# Substitutions in a minibinder against UPF0301 protein SAMN05421720_102288

The target is UPF0301 protein SAMN05421720_102288, from Alphaproteobacteria.

Target sequence: MVETFASVGEADGYLTGKCLVAMPGMSDPRFVRAVIYICAHTEEGAMGLVVNRAIPDFSFCDLLEQLNIPATPSCQQIQVQFGGPVESQRGFVLHSSDYIHEGTLVVDRAVALTATLEVLRDMAIGTGPTRSLMALGYAGWSPGQLDDELRRNVWLTVDADPELVFTPDLDAKYGLAMARIGIDPALLSSEGGHA

Starting binder sequence: MRLKDLSKEEKKKYLEKYRERFKKLDKAFEKLEESEFDEILEIIEEYLKKAEKNPIDRNGALYMLEQIANGLEFWVVVDGKVYVWR

In silico complex, binder last:
């Protein structure tokens, strides 16, 4: 049974805190097979982060070295990801809501967004969020644009639990997201079509 | 004439219009003294022009404006090099 997002609430019909999954017909190479976490969706438009595309040869350890921040072993596995084409030089940390500091945008009870230098220092010394990923840039939608793209089946929506969002297995996220909607990823590749 | 050419009183009046849109600017108003208004006004003007030119940027611009107005430090990566911005 598929739940709709048209229920009553503060952000009715909006997808804040959900994930988008690119349909196989996605032709924009920036978003082919993308999984996007929606940080904000209002009448002003939407903002999200791609969560399944790594930036090659650039890790959190590399970032900390350049900032002269000593790293603990716990941050060795954090990948820096491509978050989207808008403001592609700007860094963001998408993280669990157990970390809330000045500048943190709390998306929901599970996920928050912070772009400050402070969160990097806290992550490095082990006082940061329990789960996190780092992204450069974001995906943006003008007012009404995301709603329109949903009506045209450019994206599927899926609930964004912490496993889907934060798993370090980036390649698995597209398949995990499709499986949660009830779509077998193998059937999509056997049918042939893609962007 | 740009926002930075306004008098101190006019700058405060202009920033007051944004306080209801960006609740965290209330905190920045409490901290603003000398020419910090100029710095914040330049940032606001830049982000508003960006969002007007490309509405797809609007939510990201509003978020970053809030961070900058509160005097928070953030990080950027240019060609693999990391910089701190404040």

All structures here are computer models, and every effect on binding is predicted by scoring them, not measured.

## Round 1: I56S

What happens when Ile56, in the binder's fourth helix, becomes a small, polar serine?

Prediction: I56S is expected to boost binding. Isoleucine rests against target loop residues Gly140 and Trp141. Serine lies against Trp141 and Ser142 and makes a main-chain hydrogen bond with Trp141. Binder Pro55 also reaches target Ser142, and binder Tyr47 engages target Glu87. The smaller side chain may let the helix settle closer to the loop. I56S is carried forward.

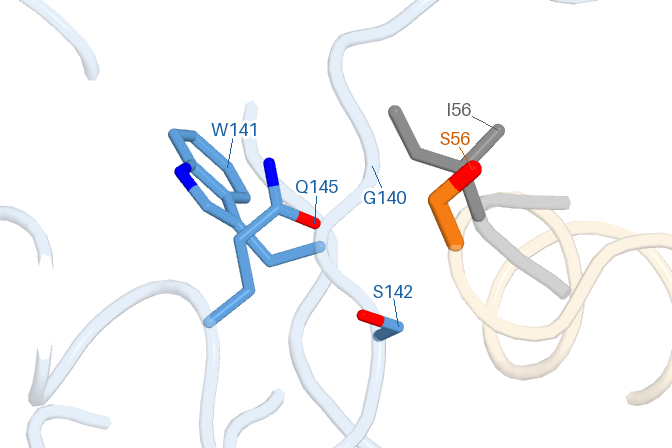
I56S beside target Gly140, Trp141, Ser142 and Gln145, with the old side chain gray, the new one orange and target residues blue. Here and below, any dashes link polar atoms that lie close in one sampled model; the discussion ignores those that don't recur across predictions.

## Round 2: D57H

Next door, what does histidine do in place of binder Asp57?

Prediction: D57H leaves the score about level with the best design so far. Both residues touch target Val86 and hydrogen-bond to target Tyr138 through their backbone, which may explain the tolerance. Elsewhere, binder Trp75 gains target Met134 while binder Tyr47 loses target Glu87. Asp57 stays.

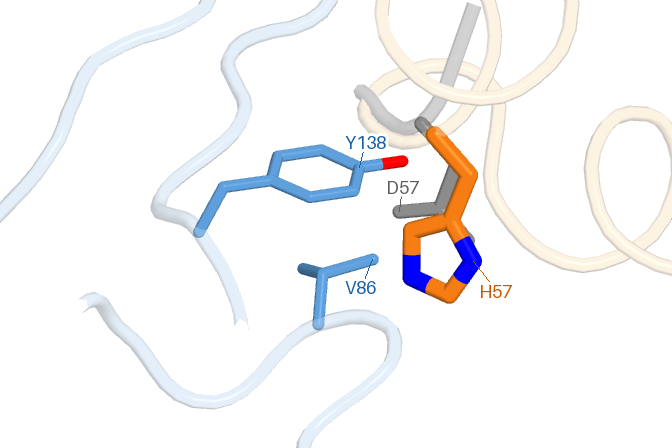
D57H with target Val86 and Tyr138.

## Round 3: K11R and Y47F

Suppose binder Lys11, in the first helix, becomes arginine while Tyr47, in the third, sheds its hydroxyl. How does the design fare?

Prediction: The pair is far superior by the score. Position 11 has no lasting target contact either way. Phe47 gives up tyrosine's hydrogen bonds to target Glu87 and Arg90 but lies against both residues. Binder Gly60 gains backbone hydrogen bonds to target Arg90 and Tyr138, and binder Gln67 also bonds to Arg90. Losses include binder Ser56's main-chain bond with target Trp141.

Removing the hydroxyl plausibly frees Arg90 for other partners, though neither substitution is tested alone. Both are kept.

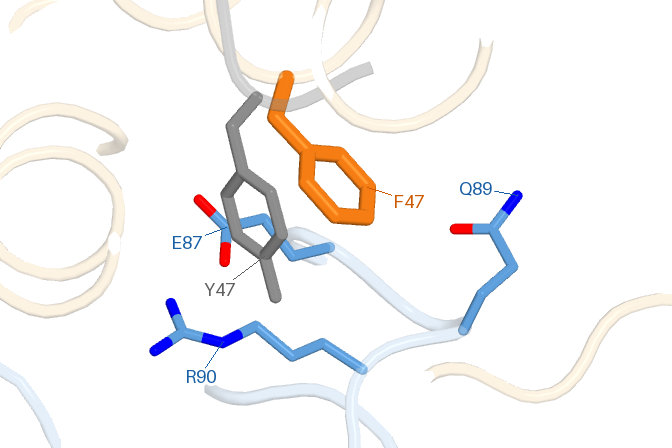
Y47F with target Glu87, Gln89 and Arg90, the old binder overlaid on the new pose.

## Round 4: D57Y

How does tyrosine compare with aspartate at binder position 57?

Prediction: D57Y is inferior by the score to the best design so far. Tyrosine keeps the contacts with target Val86 and Tyr138 and adds Glu87. However, binder Ser56 parts from target Ser142, and binder Trp75 loses its main-chain bond with target Gly91. Since histidine is tolerated in an earlier design, the larger ring may be what shifts the binder. Asp57 remains.

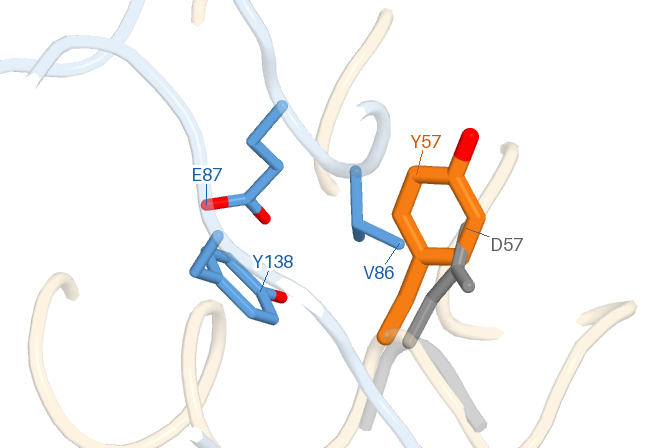
D57Y beside target Val86, Glu87 and Tyr138.

## Round 5: E66Q

What follows from neutralizing Glu66, in the binder's fourth helix?

Prediction: E66Q is predicted to diminish binding sharply. Glu66 has no stable contact with the target, yet with glutamine the binder cannot be placed reliably. The contacts do not explain this result, and glutamate is retained.

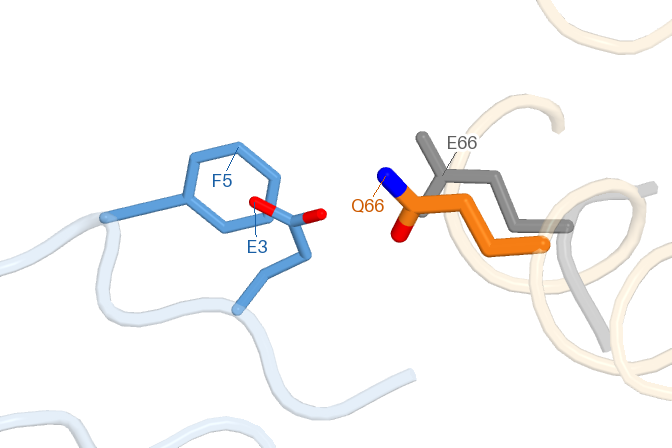
E66Q with target Glu3 and Phe5.

## Round 6: E73H

Binder Glu73 sits in the loop before the first strand. What if it becomes histidine?

Prediction: By the score, E73H is far inferior. Glutamate forms a salt bridge with target Arg121 and meets target Leu117 through both packing and a main-chain hydrogen bond. Histidine trades all this for a bond to the backbone of target Ala115, and binder Gln67 and Leu72 lose contacts too. A negative charge facing Arg121 probably helps anchor the loop, so Glu73 stays.

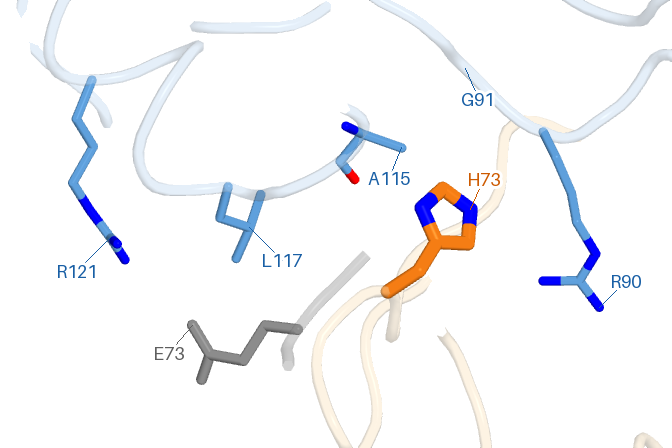
E73H among target Arg90, Gly91, Ala115, Leu117 and Arg121.

## Round 7: E46K and A61N

What comes of reversing the charge of Glu46 in the binder's third helix and changing Ala61, in the fourth, to asparagine?

Prediction: Together they are expected to diminish binding greatly. Position 46 holds no regular target contact in either form. Ala61's backbone hydrogen-bonds to target Glu87, whereas Asn61 bonds to target Arg90. Binder Phe47, Gly60 and Gln67 lose their respective links to target Glu87, Tyr138 and Arg90, and new salt bridges to target Glu44 do not compensate. Asparagine may crowd this region, but the charge reversal could also matter. Neither is adopted.

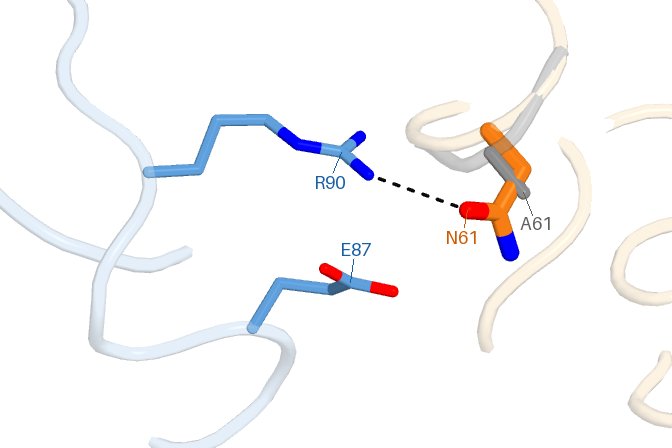
A61N with target Glu87 and Arg90.

## Round 8: F22Y and S56I

Binder loop residue Phe22 becomes tyrosine, and Ser56 returns to isoleucine. Which way does the score move?

Prediction: This design scores as far inferior. Beforehand, Phe22 has no persistent target contact and Ser56 rests on target Trp141 and Ser142. Afterward, the model finds no dependable arrangement of the complex. That agrees with the earlier preference for serine, although F22Y may share the responsibility. Both are dropped.

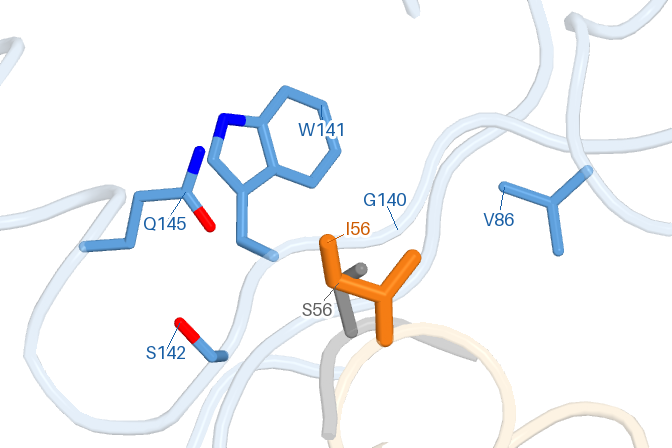
S56I near target Val86, Gly140, Trp141, Ser142 and Gln145.

## Round 9: W75F

What is the effect of shrinking Trp75, on the binder's first strand, to phenylalanine?

Prediction: W75F leaves predicted binding essentially unchanged. Both rings nestle against target Leu63, Gly91, Leu117, Leu120 and Met134, and the main-chain bond to Gly91 survives. Only target Leu136 drops out of reach. This hydrophobic pocket apparently accepts either aromatic ring. The best design so far keeps Trp75.

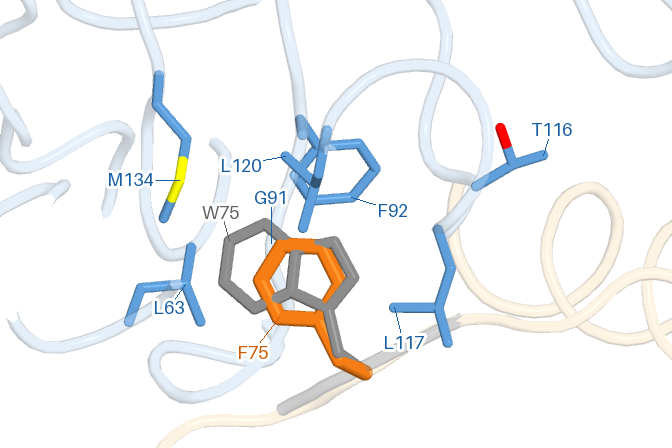
W75F among target Leu63, Gly91, Leu117, Leu120 and Met134.

## Round 10: F47R and K81Q

How does the binder respond to arginine at position 47 plus glutamine for Lys81, on its second strand?

Prediction: The combination is predicted to diminish binding markedly. Arg47 still touches target Glu87 but lacks phenylalanine's contact with target Arg90, and binder Gly60 loses its bond to Arg90 as well. Position 81 only grazes target Gln66, before and after. Setting one positive charge beside another is a likely cause, though it is not isolated here. Both are set aside.

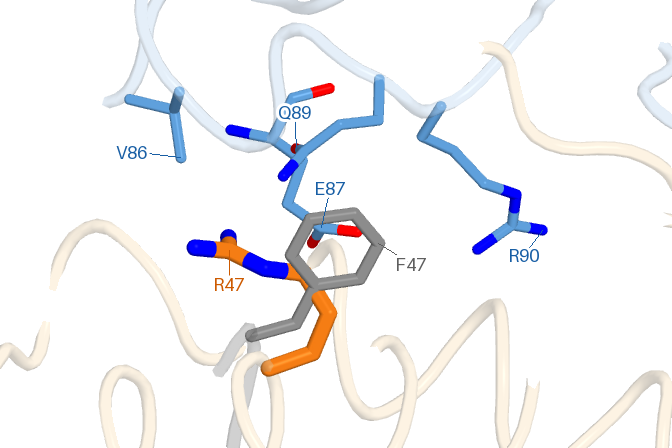
F47R with target Val86, Glu87, Gln89 and Arg90.

## Round 11: P55V and M64Q

Within the binder's fourth helix, what if Pro55 becomes valine and Met64 becomes glutamine?

Prediction: The result is far inferior by the score. Pro55 lies against target Ser142 and Met64 against target Arg90, but the variant has no trustworthy placement to compare. Proline may shape the start of the helix, and methionine may suit arginine's hydrocarbon stem. Either loss could be responsible, and both original residues stay.

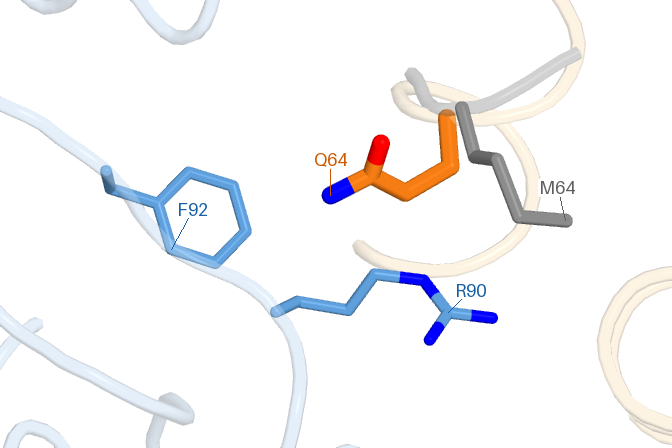
M64Q beside target Arg90 and Phe92.

## Round 12: K24G, Q67L and N70K

Binder loop residue Lys24 becomes glycine, while Gln67 and Asn70, in the fourth helix, become leucine and lysine. What is the net effect?

Prediction: The trio is predicted to boost binding. Gln67 hydrogen-bonds to target Arg90 and the backbone of Ala115, whereas Leu67 fits against target Gly103 and Ala115. Position 24 has no settled target contact, and Lys70 merely brushes target Glu102 and Gly103. Binder Tyr63 gains target Leu105, and binder Ser56 exchanges packing for a backbone bond to target Ser142.

Nonpolar packing may suit this patch, but leucine cannot be credited alone. The main-chain bond between binder Trp75 and target Gly91 disappears, so it seems dispensable. All three substitutions are carried forward.

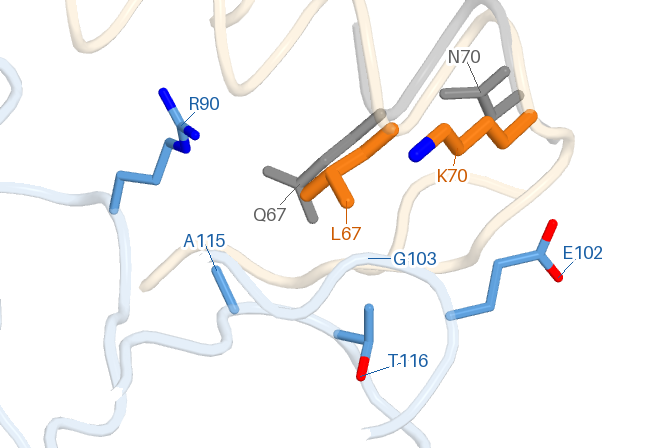
Q67L and N70K with target Arg90, Glu102, Gly103, Ala115 and Thr116.

## Round 13: M64Q and L67F

Where does glutamine at binder position 64 lead when paired with phenylalanine at 67?

Prediction: The pair strongly diminishes computed binding. Gln64 hardly reaches target Arg90, where methionine makes firm contact. Phe67 keeps target Ala115 but swaps Gly103 for Thr116. Farther along the helix, binder Pro55 and Ser56 lose target Ser142, and binder Asp57 loses its bond to target Tyr138. M64Q has now appeared in two poorly scoring designs, though never alone, and the bulkier ring could also displace the helix. Neither is kept.

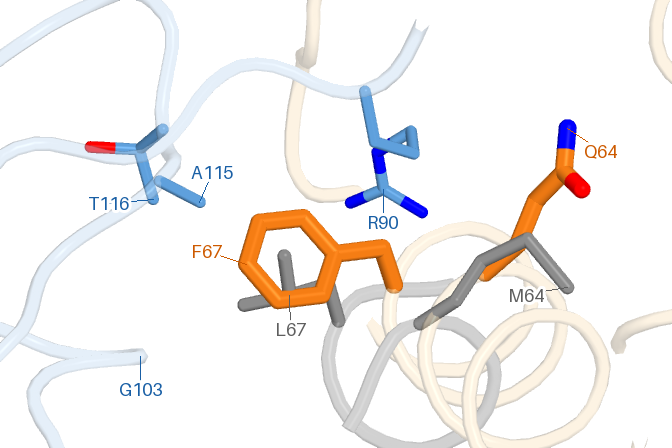
L67F and M64Q near target Arg90, Gly103, Ala115 and Thr116.

## Round 14: E66R, K70N and V84T

What happens when binder Glu66 becomes arginine, Lys70 reverts to asparagine and second-strand Val84 becomes threonine?

Prediction: The score rates this far inferior to the best design so far. Glu66 only skims target Leu105, and Arg66 finds no regular partner. Asn70 retains a faint contact with target Glu102, while Thr84 sits more firmly on target Leu117 than valine does. Elsewhere, binder Phe47 loses target Glu87 and Gln89, and binder Gly60 loses its bond to target Arg90, although binder Lys50 gains a salt bridge to Glu87. The E66Q result casts suspicion on position 66, but the local contacts explain little. All three are discarded.

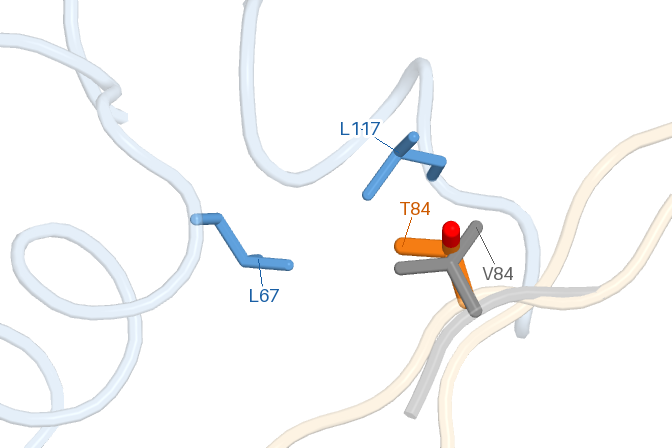
V84T with target Leu67 and Leu117.

## Round 15: G60D and Y63A

In the binder's fourth helix, what do aspartate for Gly60 and alanine for Tyr63 bring?

Prediction: They are expected to diminish binding severely. Gly60's backbone bonds to target Arg90 and Tyr138. Tyr63 lies against target Phe92, Leu105, Leu113 and Ala115 and hydrogen-bonds to the backbones of Gly103 and Ala115. The variant's position on the target is uncertain. Aspartate may obstruct a close approach and alanine may leave a pocket empty, but their effects cannot be separated. Neither is retained.

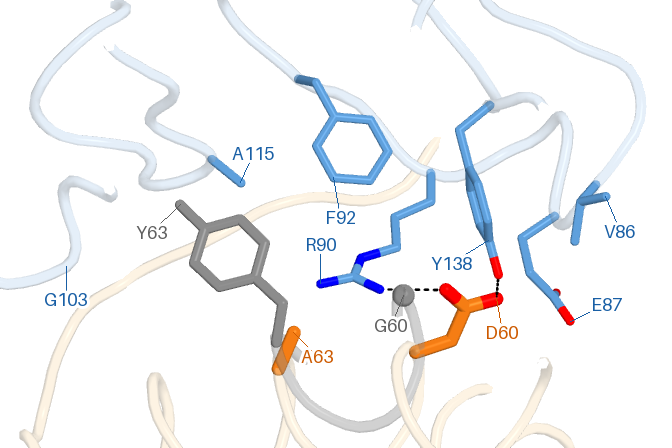
Y63A and G60D among target Arg90, Phe92, Gly103, Ala115 and Tyr138.

## The resulting design

The overall best comes from round 12 and carries K11R, K24G, Y47F, I56S, Q67L and N70K. It is far superior to the start by the score, and its interface is modelled with confidence.

Final sequence: MRLKDLSKEERKKYLEKYRERFKGLDKAFEKLEESEFDEILEIIEEFLKKAEKNPSDRNGALYMLELIAKGLEFWVVVDGKVYVWR

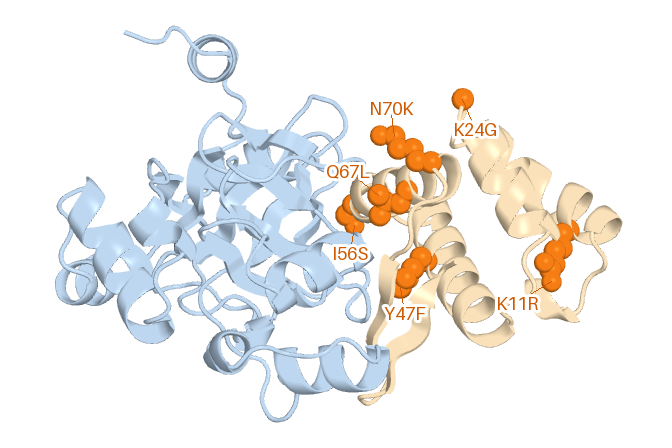
The whole final complex, with the target pale blue, the binder pale orange and side chains that differ from the start as orange spheres.

## What does this target want from a binder?

Along the binder's fourth helix, the predictions favor a small serine at 56, facing the target loop from Gly140 to Ser142. They also favor keeping Gly60 and Ala61 small, Tyr63 in its hydrophobic pocket, and Leu67 against target Gly103 and Ala115. Beside target Arg90, the preferred designs carry nonpolar Phe47 and Met64. Apart from serine, these preferences rest on combined substitutions.

Beyond the helix, the models favor acidic Glu73 opposite target Arg121, and either tryptophan or phenylalanine at 75 among the target's leucines. Binder Val76, Val77, Val78 and Val82 extend the interface toward target Gln89, Phe58 and Leu63, although no round tests them.

The predictions argue against tyrosine at binder position 57, histidine at 73 and replacing Glu66, despite its scant contact. More tentatively, they disfavor a positive charge at 47, polar glutamine at 64, a truncated side chain at 63, and extra bulk at 60, 61 or 67.